# Substitutions in a minibinder against a cellobiose-specific PTS IIA component

Target, the cellobiose-specific IIA component of a Bacillota phosphotransferase system (PTS): MEEMELICFQIISSVGEAKSCYVKAMEAARNRNFELAEKLISQGDDLCLEGHKIHGKLIQKEASGERVDMNLLLVHSEDQLVGAEIVKIMVLEILQVYQQLDDK

Starting binder, a 93-residue minibinder: SEELERKVEEMKEAIEEFEELYEKGTSPEDLLEIVLDIAKEFDVKDSLIRGFESYYDYVKSFTDDPADHFKAFIIFLKVILKLLKEEVDEENQ

This is the structural model for those sequences.
Amino acid sequence: MEEMELICFQIISSVGEAKSCYVKAMEAARNRNFELAEKLISQGDDLCLEGHKIHGKLIQKEASGERVDMNLLLVHSEDQLVGAEIVKIMVLEILQVYQQLDDK
Amino acid sequence: SEELERKVEEMKEAIEEFEELYEKGTSPEDLLEIVLDIAKEFDVKDSLIRGFESYYDYVKSFTDDPADHFKAFIIFLKVILKLLKEEVDEENQ
């Protein structure tokens, strides 16, 4: 059934876009464009939230007793969710570093 | 619309032709280019294409077996077909 695969691709897509926003935010901060960096972080946050909402569909299916089979696509969607959260933590720290460097 | 229903049928035909190319021995590298061309032809979002590419890179890290690569391509093509069918269903409501 393609329903699970679609959910997994939608997760990967949404959090992949979030990670791209966070990477671009770090580049903007490096170039001292802090307004753009914060805008890109906000866009990444919205995309991460969307990815977590989509992931909730999998949690709800399993909680309802529906079997969720483990496969590489599902594993990849889960690791991309974690990866986006890690990148978010890093971009927030890097933004502070560049702001402190700019203040000196 | 009649245009969306035609696209569904065209996507089904594209999947059949893709399966034939695999059966004739087309390499995973060539099949990948064809999958990406199909996705662009059917106006699949760039973000979803990048999600598939991320998934395929992950598959490549586990196996060099062309059959496994082909299965990954078919999964993505069937997801595209599902998205088109959902558009038809939404339009008919």

The site lay mostly on two helical stretches of the target, one carrying Glu5, Leu6, Phe9, Ile12 and Ser13, the other Leu72, Leu73 and His76. The binder faced it with helix 3 (including positions 47 to 62) and helix 4 (including 74 to 86). All structures and outcomes here were computed from models of the interface, not measured.

## Round 1

The starting binder received p.Tyr55Phe and p.Ile74Gln. Tyr55 had rested against target Phe9, Leu72 and Leu73, while Ile74 had no consistent contact with the target. Predicted affinity fell, and the pair was dropped. The variant had no reliable docked model, so contacts could not show whether the missing hydroxyl or the new polar side chain mattered.

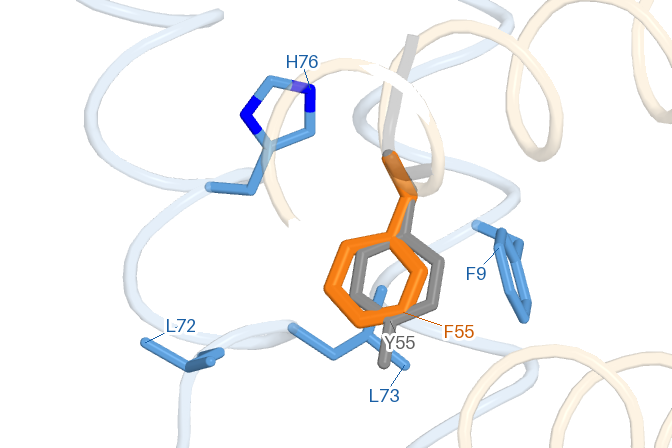
Binder p.Tyr55Phe is shown near target Phe9, Leu72, Leu73 and His76, with the old side chain gray, the new one orange and target residues blue. Only one of the repeated predictions is pictured each time, with dashes for its possible hydrogen bonds; the description keeps to bonds found in a majority of the models.

## Round 2

Both p.Leu48His and p.Phe76Ala replaced binder residues that lay against target Phe9. The predicted effect was strongly negative, and the starting design remained the running best. No dependable complex emerged. A polar ring and a much smaller side chain probably stripped nonpolar surface from around Phe9, and may have loosened the binder's core.

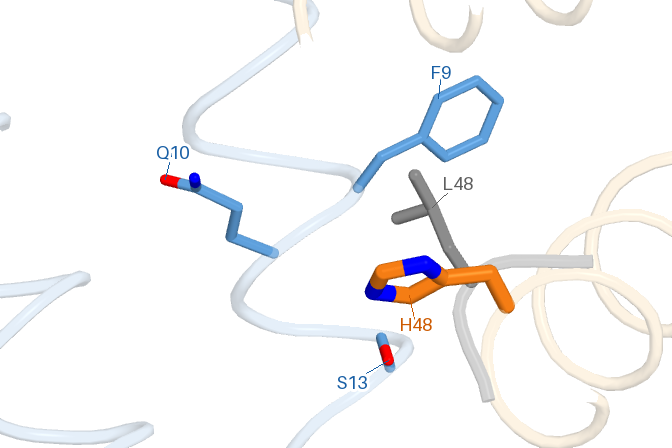
Binder p.Leu48His is shown beside target Phe9, Gln10 and Ser13.

## Round 3

This round combined p.Ser47Trp, p.Gly51Ala and p.Tyr55Phe. Ser47 had hydrogen-bonded to target Ser13 and Glu17, Gly51 had grazed Ile12, and Tyr55 had covered Phe9, Leu72 and Leu73. The variant outperformed the start in silico and became the running best.

Trp47 gave up the hydrogen bonds and spread over target Phe9, Gln10 and Ser13. Ala51 met Phe9 and Ile12, and Phe55 added His76 to its earlier partners. Binder Phe52 and Phe76 eased away from Phe9, and Tyr58 lost target Val75. Broader nonpolar coverage apparently outweighed these losses, though no single substitution could be credited.

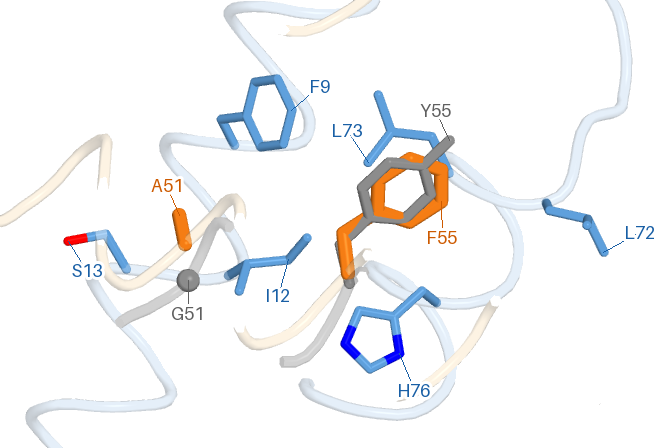
Binder p.Tyr55Phe and p.Gly51Ala are shown among target Phe9, Ile12, Ser13, Leu72, Leu73 and His76.

## Round 4

Two aromatic rings were removed by p.Phe52Ser and p.Phe62Gly. Phe52 had only brushed target Phe9, and Phe62 had leaned on Leu72. Predicted affinity fell sharply, and neither was kept. The binder could not be placed with confidence. Glycine offers Leu72 no side chain and destabilizes helices, while Phe52 may have supported the binder's own fold.

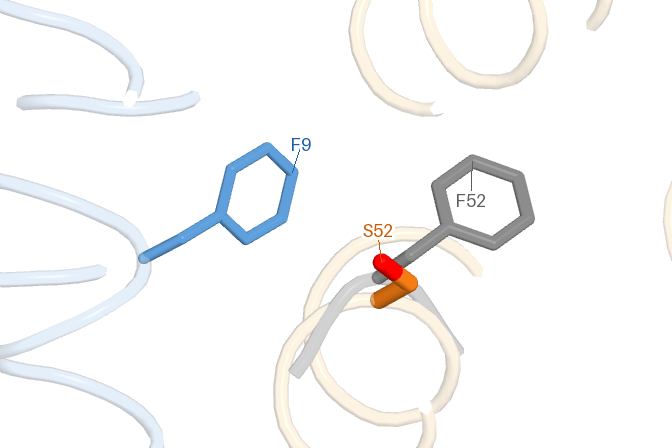
Binder p.Phe52Ser is shown next to target Phe9.

## Round 5

Next came p.Ser54Gln and p.Val79Tyr. Ser54 had hydrogen-bonded to target His76, and Val79 had sat against Glu5, Leu6 and Phe9. The pair came out far behind in the prediction and was discarded, with no trustworthy binding arrangement. Tyrosine may have been too large for the valine's space, or glutamine too long to keep the histidine bond.

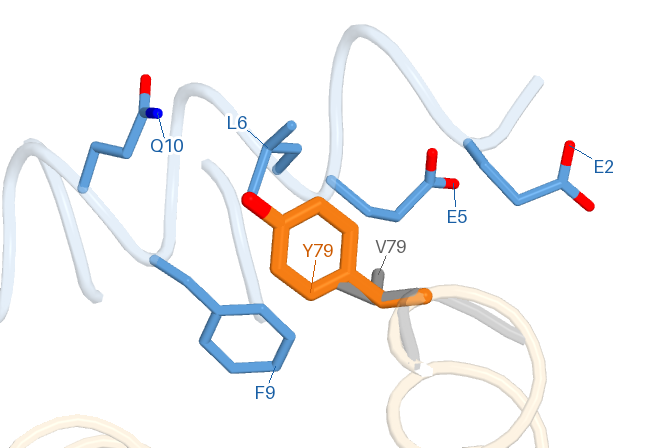
Binder p.Val79Tyr, overlaid on the earlier design's pose, is shown with target Glu5, Leu6, Phe9 and Gln10.

## Round 6

Adjacent positions were changed by p.Ala51Leu and p.Phe52Val. Ala51 had nestled against target Phe9 and Ile12, with Phe52 just reaching Phe9. The combination was computed to be highly unfavorable, leaving the running best unchanged. Its placement was uncertain. Leucine plausibly crowded a spot where helix 3 approached the target closely, though the lost ring could also have been responsible.

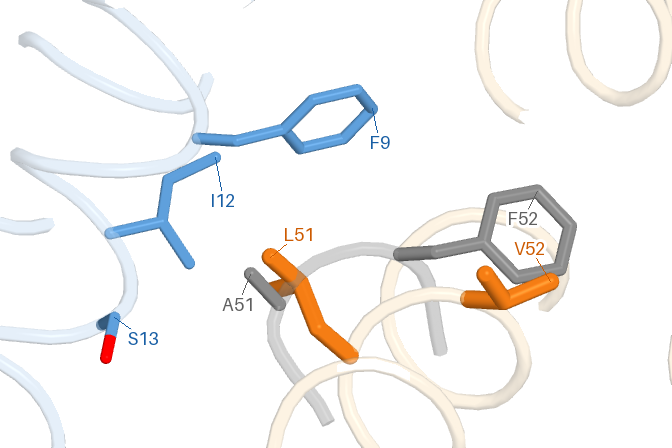
Binder p.Ala51Leu and p.Phe52Val, overlaid on the earlier design's pose, are shown with target Phe9, Ile12 and Ser13.

## Round 7

Here p.Phe52Tyr accompanied p.Phe55Val. Phe52 had been at the fringe of target Phe9, whereas Phe55 had spanned Phe9, Leu72, Leu73 and His76. The variant underperformed by a wide margin in silico and was set aside without a credible docked structure. Valine was probably too short to bridge both target stretches, and the added hydroxyl may have suited nonpolar surroundings poorly.

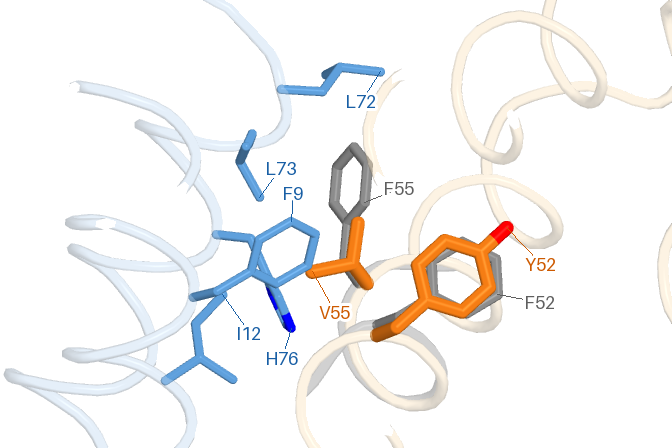
Binder p.Phe55Val and p.Phe52Tyr are shown with target Phe9, Ile12, Leu72, Leu73 and His76.

## Round 8

The substitutions were p.Tyr58Ala and p.Glu86Lys. Tyr58 had lain across target Leu72 and His76, and Glu86 had sat near the similarly charged target Glu3. The predicted effect was negative, so both were left behind.

Ala58 retained only His76, and Lys86 found no lasting partner. Binder Phe52 regained Phe9, but Lys78 lost target Glu2 and Val79 lost Leu6. Any relief of charge repulsion seemed insufficient to offset the reduced packing.

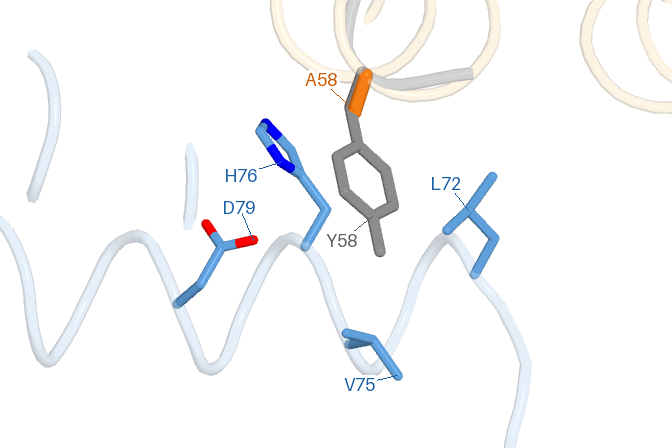
Binder p.Tyr58Ala is shown beside target Leu72, Val75, His76 and Asp79.

## Round 9

This round paired p.Ala51Trp with p.Phe52Met. Ala51 had touched target Phe9 and Ile12, and Phe52 had made glancing contact with Phe9. Predicted affinity dropped steeply, and the running best stood. No convincing complex was modelled. As with leucine, bulk at 51 may have pushed the helices apart, but position 52 had again changed alongside it.

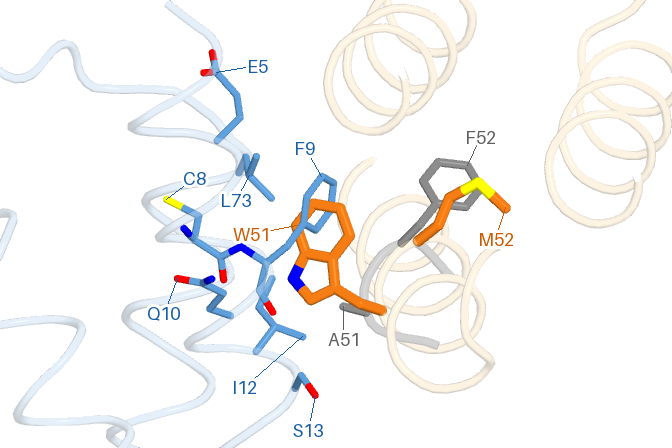
Binder p.Ala51Trp and p.Phe52Met, overlaid on the earlier design's pose, are shown with target residues including Phe9, Ile12, Ser13 and Leu73.

## Round 10

The next variant carried p.Phe55Lys and p.Lys78Arg. Phe55 had contacted target Phe9, Leu72, Leu73 and His76, and Lys78 had rested on Glu2. It came out well behind in the prediction, lacked a reliable binding mode and was dropped. Arginine preserved the charge at 78, so the likelier cause was a charged lysine replacing a ring among nonpolar target residues.

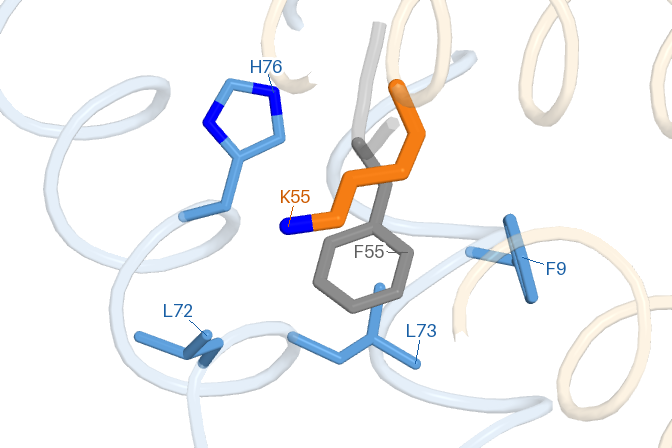
Binder p.Phe55Lys is shown with target Phe9, Leu72, Leu73 and His76.

## Round 11

Helix 3 received p.Ser54Asp and p.Phe62Ile. Ser54 had hydrogen-bonded to target His76, and Phe62 had touched Leu72. Predicted affinity rose, making this the running best.

Asp54 kept a hydrogen bond to His76 and also reached target Ile12, while Ile62 held on to Leu72. A short carboxylate is a plausible partner for histidine, and Leu72 apparently did not require an aromatic neighbor at 62. Their separate contributions were not resolved.

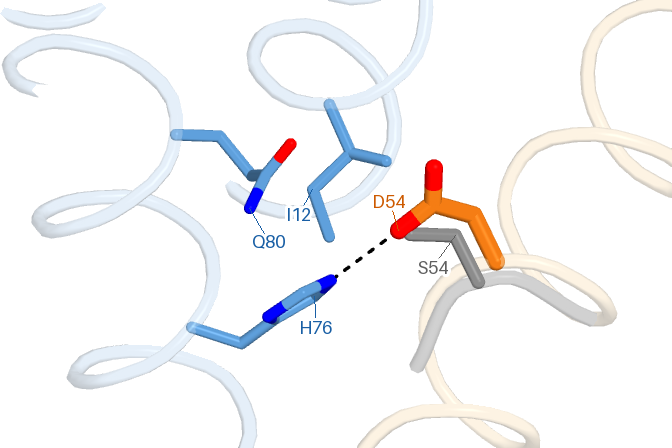
Binder p.Ser54Asp is shown near target Ile12, His76 and Gln80.

## Round 12

Isoleucine entered twice, through p.Phe52Ile and p.Lys78Ile. In the current model, Phe52 had pressed against target Phe9 and Lys78 against Glu2. The predicted effect was severely negative, and neither substitution was retained. Docking was inconclusive. Phenylalanine's shape may have mattered at 52, and losing a positive charge near the target's glutamates could have added a cost.

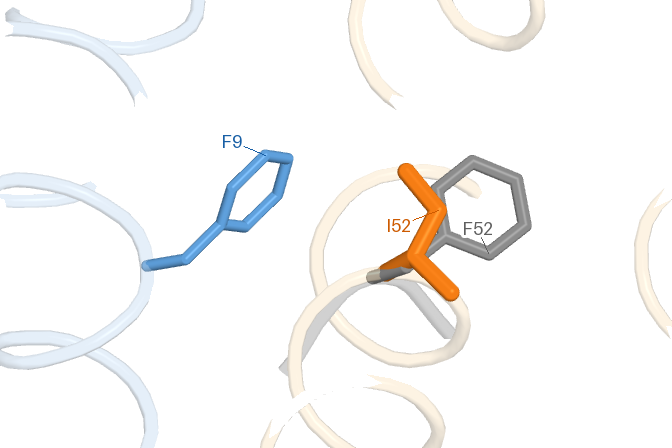
Binder p.Phe52Ile is shown beside target Phe9.

## Round 13

The pair p.Phe55Tyr and p.Phe76Met followed. Phe55 had bridged target Phe9, Leu72, Leu73 and His76, while Phe76 had scarcely reached Phe9. Predicted affinity was essentially unchanged, and the running best was kept.

Tyr55 preserved all those partners and hydrogen-bonded to the backbone of Leu73, while Met76 stayed peripheral. However, binder Trp47 lost Phe9, Ala51 lost Ile12 and Val79 lost Leu6. The gains and losses may have cancelled, and either ring seemed acceptable at 55.

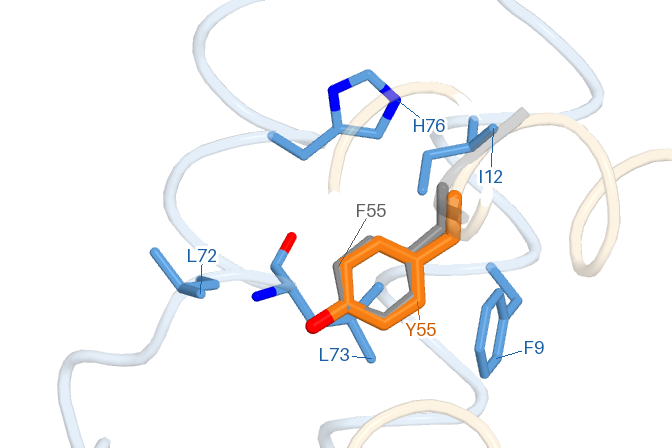
Binder p.Phe55Tyr is shown with target Phe9, Ile12, Leu72, Leu73 and His76.

## Round 14

Two starting residues returned through p.Trp47Ser and p.Ala51Gly. Trp47 had covered target Leu6, Phe9, Gln10 and Ser13, and Ala51 had met Phe9 and Ile12. The reversal was computed to be strongly unfavorable and was discarded.

Ser47 made just a hydrogen bond to Ser13, and Gly51 hardly reached Ile12, although binder Phe76 regained Phe9. This suggested that Trp47 and Ala51, taken together, supplied packing that the serine's bond could not replace.

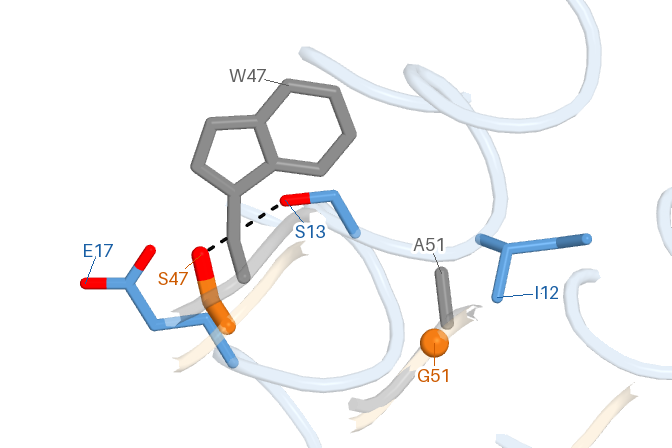
Binder p.Trp47Ser and p.Ala51Gly are shown with target Ile12, Ser13 and Glu17, the old binder overlaid on the new pose.

## Round 15

Helix 4 received p.Ile75Phe and p.Lys82Ile. Ile75 had touched target Glu5 and Phe9, and Lys82 had lain along Glu2, Glu3 and Leu6. The variant came out ahead in the prediction and became the running best.

Phe75 kept both partners and extended to target Asn71 and Leu73. Ile82 touched only Glu3, and binder Lys78 lost Glu2. The ring's reach across both target stretches was the more plausible benefit, though it was not tested alone.

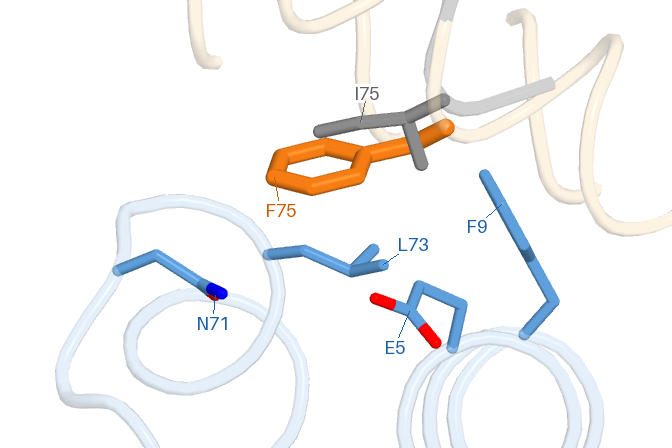
Binder p.Ile75Phe is shown among target Glu5, Phe9, Asn71 and Leu73.

## Round 16

This round joined p.Tyr58Met, p.Ile62Tyr and p.Glu86Leu. Tyr58 had covered target Leu72 and His76, Ile62 had touched Leu72, and Glu86 had been near the negatively charged Glu2. The trio greatly underperformed in silico and was not carried forward. With no dependable model, the cause remained open, though losing the ring at 58 had also accompanied the decline in round 8.

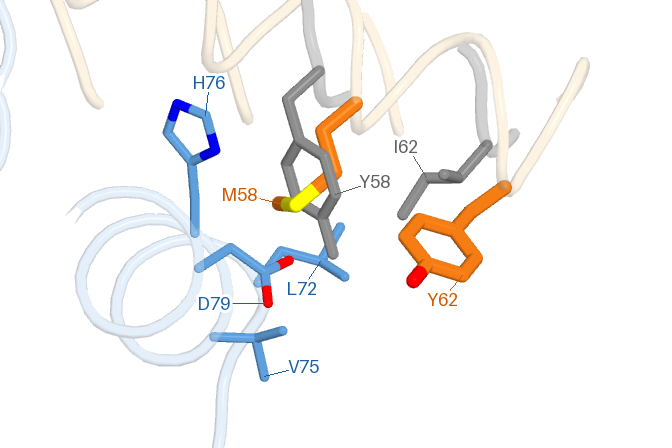
Binder p.Tyr58Met and p.Ile62Tyr are shown with target Leu72, Val75, His76 and Asp79.

## Round 17

Neighboring residues changed through p.Ile74Gln and p.Phe75Tyr. Ile74 had made no persistent target contact, while Phe75 had touched Glu5, Phe9, Asn71 and Leu73. The predicted effect was positive, and both were kept.

Tyr75 maintained that packing and added a hydrogen bond to target Asn71, a likely source of the gain. Gln74 stayed off the interface. Both substitutions from round 1 were now present, suggesting that their effect depended on the surrounding sequence.

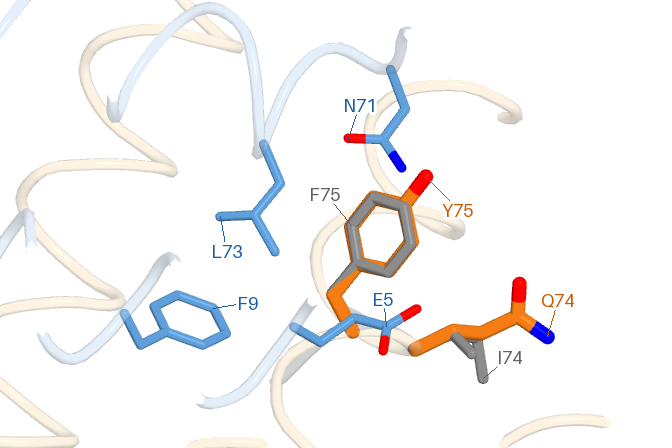
Binder p.Phe75Tyr and p.Ile74Gln are shown with target Glu5, Phe9, Asn71 and Leu73.

## The best design and what the target wants

The round 17 design was best overall: SEELERKVEEMKEAIEEFEELYEKGTSPEDLLEIVLDIAKEFDVKDWLIRAFEDFYDYVKSITDDPADHFKAFQYFLKVILILLKEEVDEENQ

It carried p.Ser47Trp, p.Gly51Ala, p.Ser54Asp, p.Tyr55Phe, p.Phe62Ile, p.Ile74Gln, p.Ile75Tyr and p.Lys82Ile. Its predicted affinity was far above the start's, and its interface was modelled with confidence.

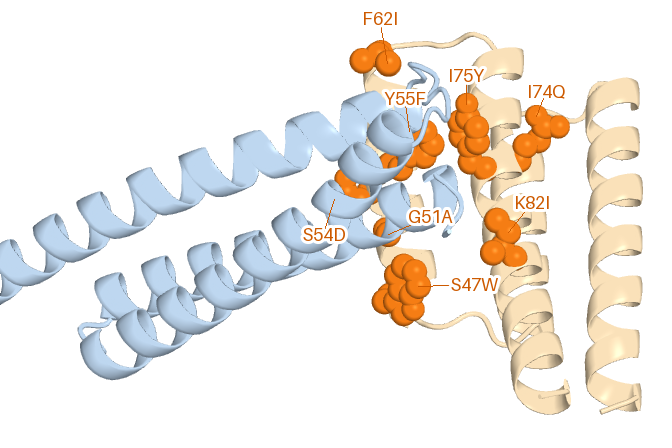
The whole final complex is shown with the target pale blue, the binder pale orange and side chains that differ from the start as orange spheres.

The predictions favored enclosing target Phe9 in nonpolar side chains: binder Trp47, Leu48, a small Ala51, Phe52 and a compact Val79. Aromatic rings at 55 and 75 linked Phe9 to target Leu73. Binder Tyr58 and a hydrophobic residue at 62 covered Leu72, and Leu83 met Leu6. Around this core, the favored polar pairings were binder Asp54 with target His76, Tyr75 with Asn71, and Lys78 in a salt bridge with Glu5.

The predictions disfavored variants with bulk at 51 or 79, a short or charged residue at 55, no ring at 58, glycine at 62, or Trp47 and Ala51 shrunk together. Every variant that replaced Phe52 also fared much worse. Because substitutions always came in groups, these preferences are inferences about individual positions.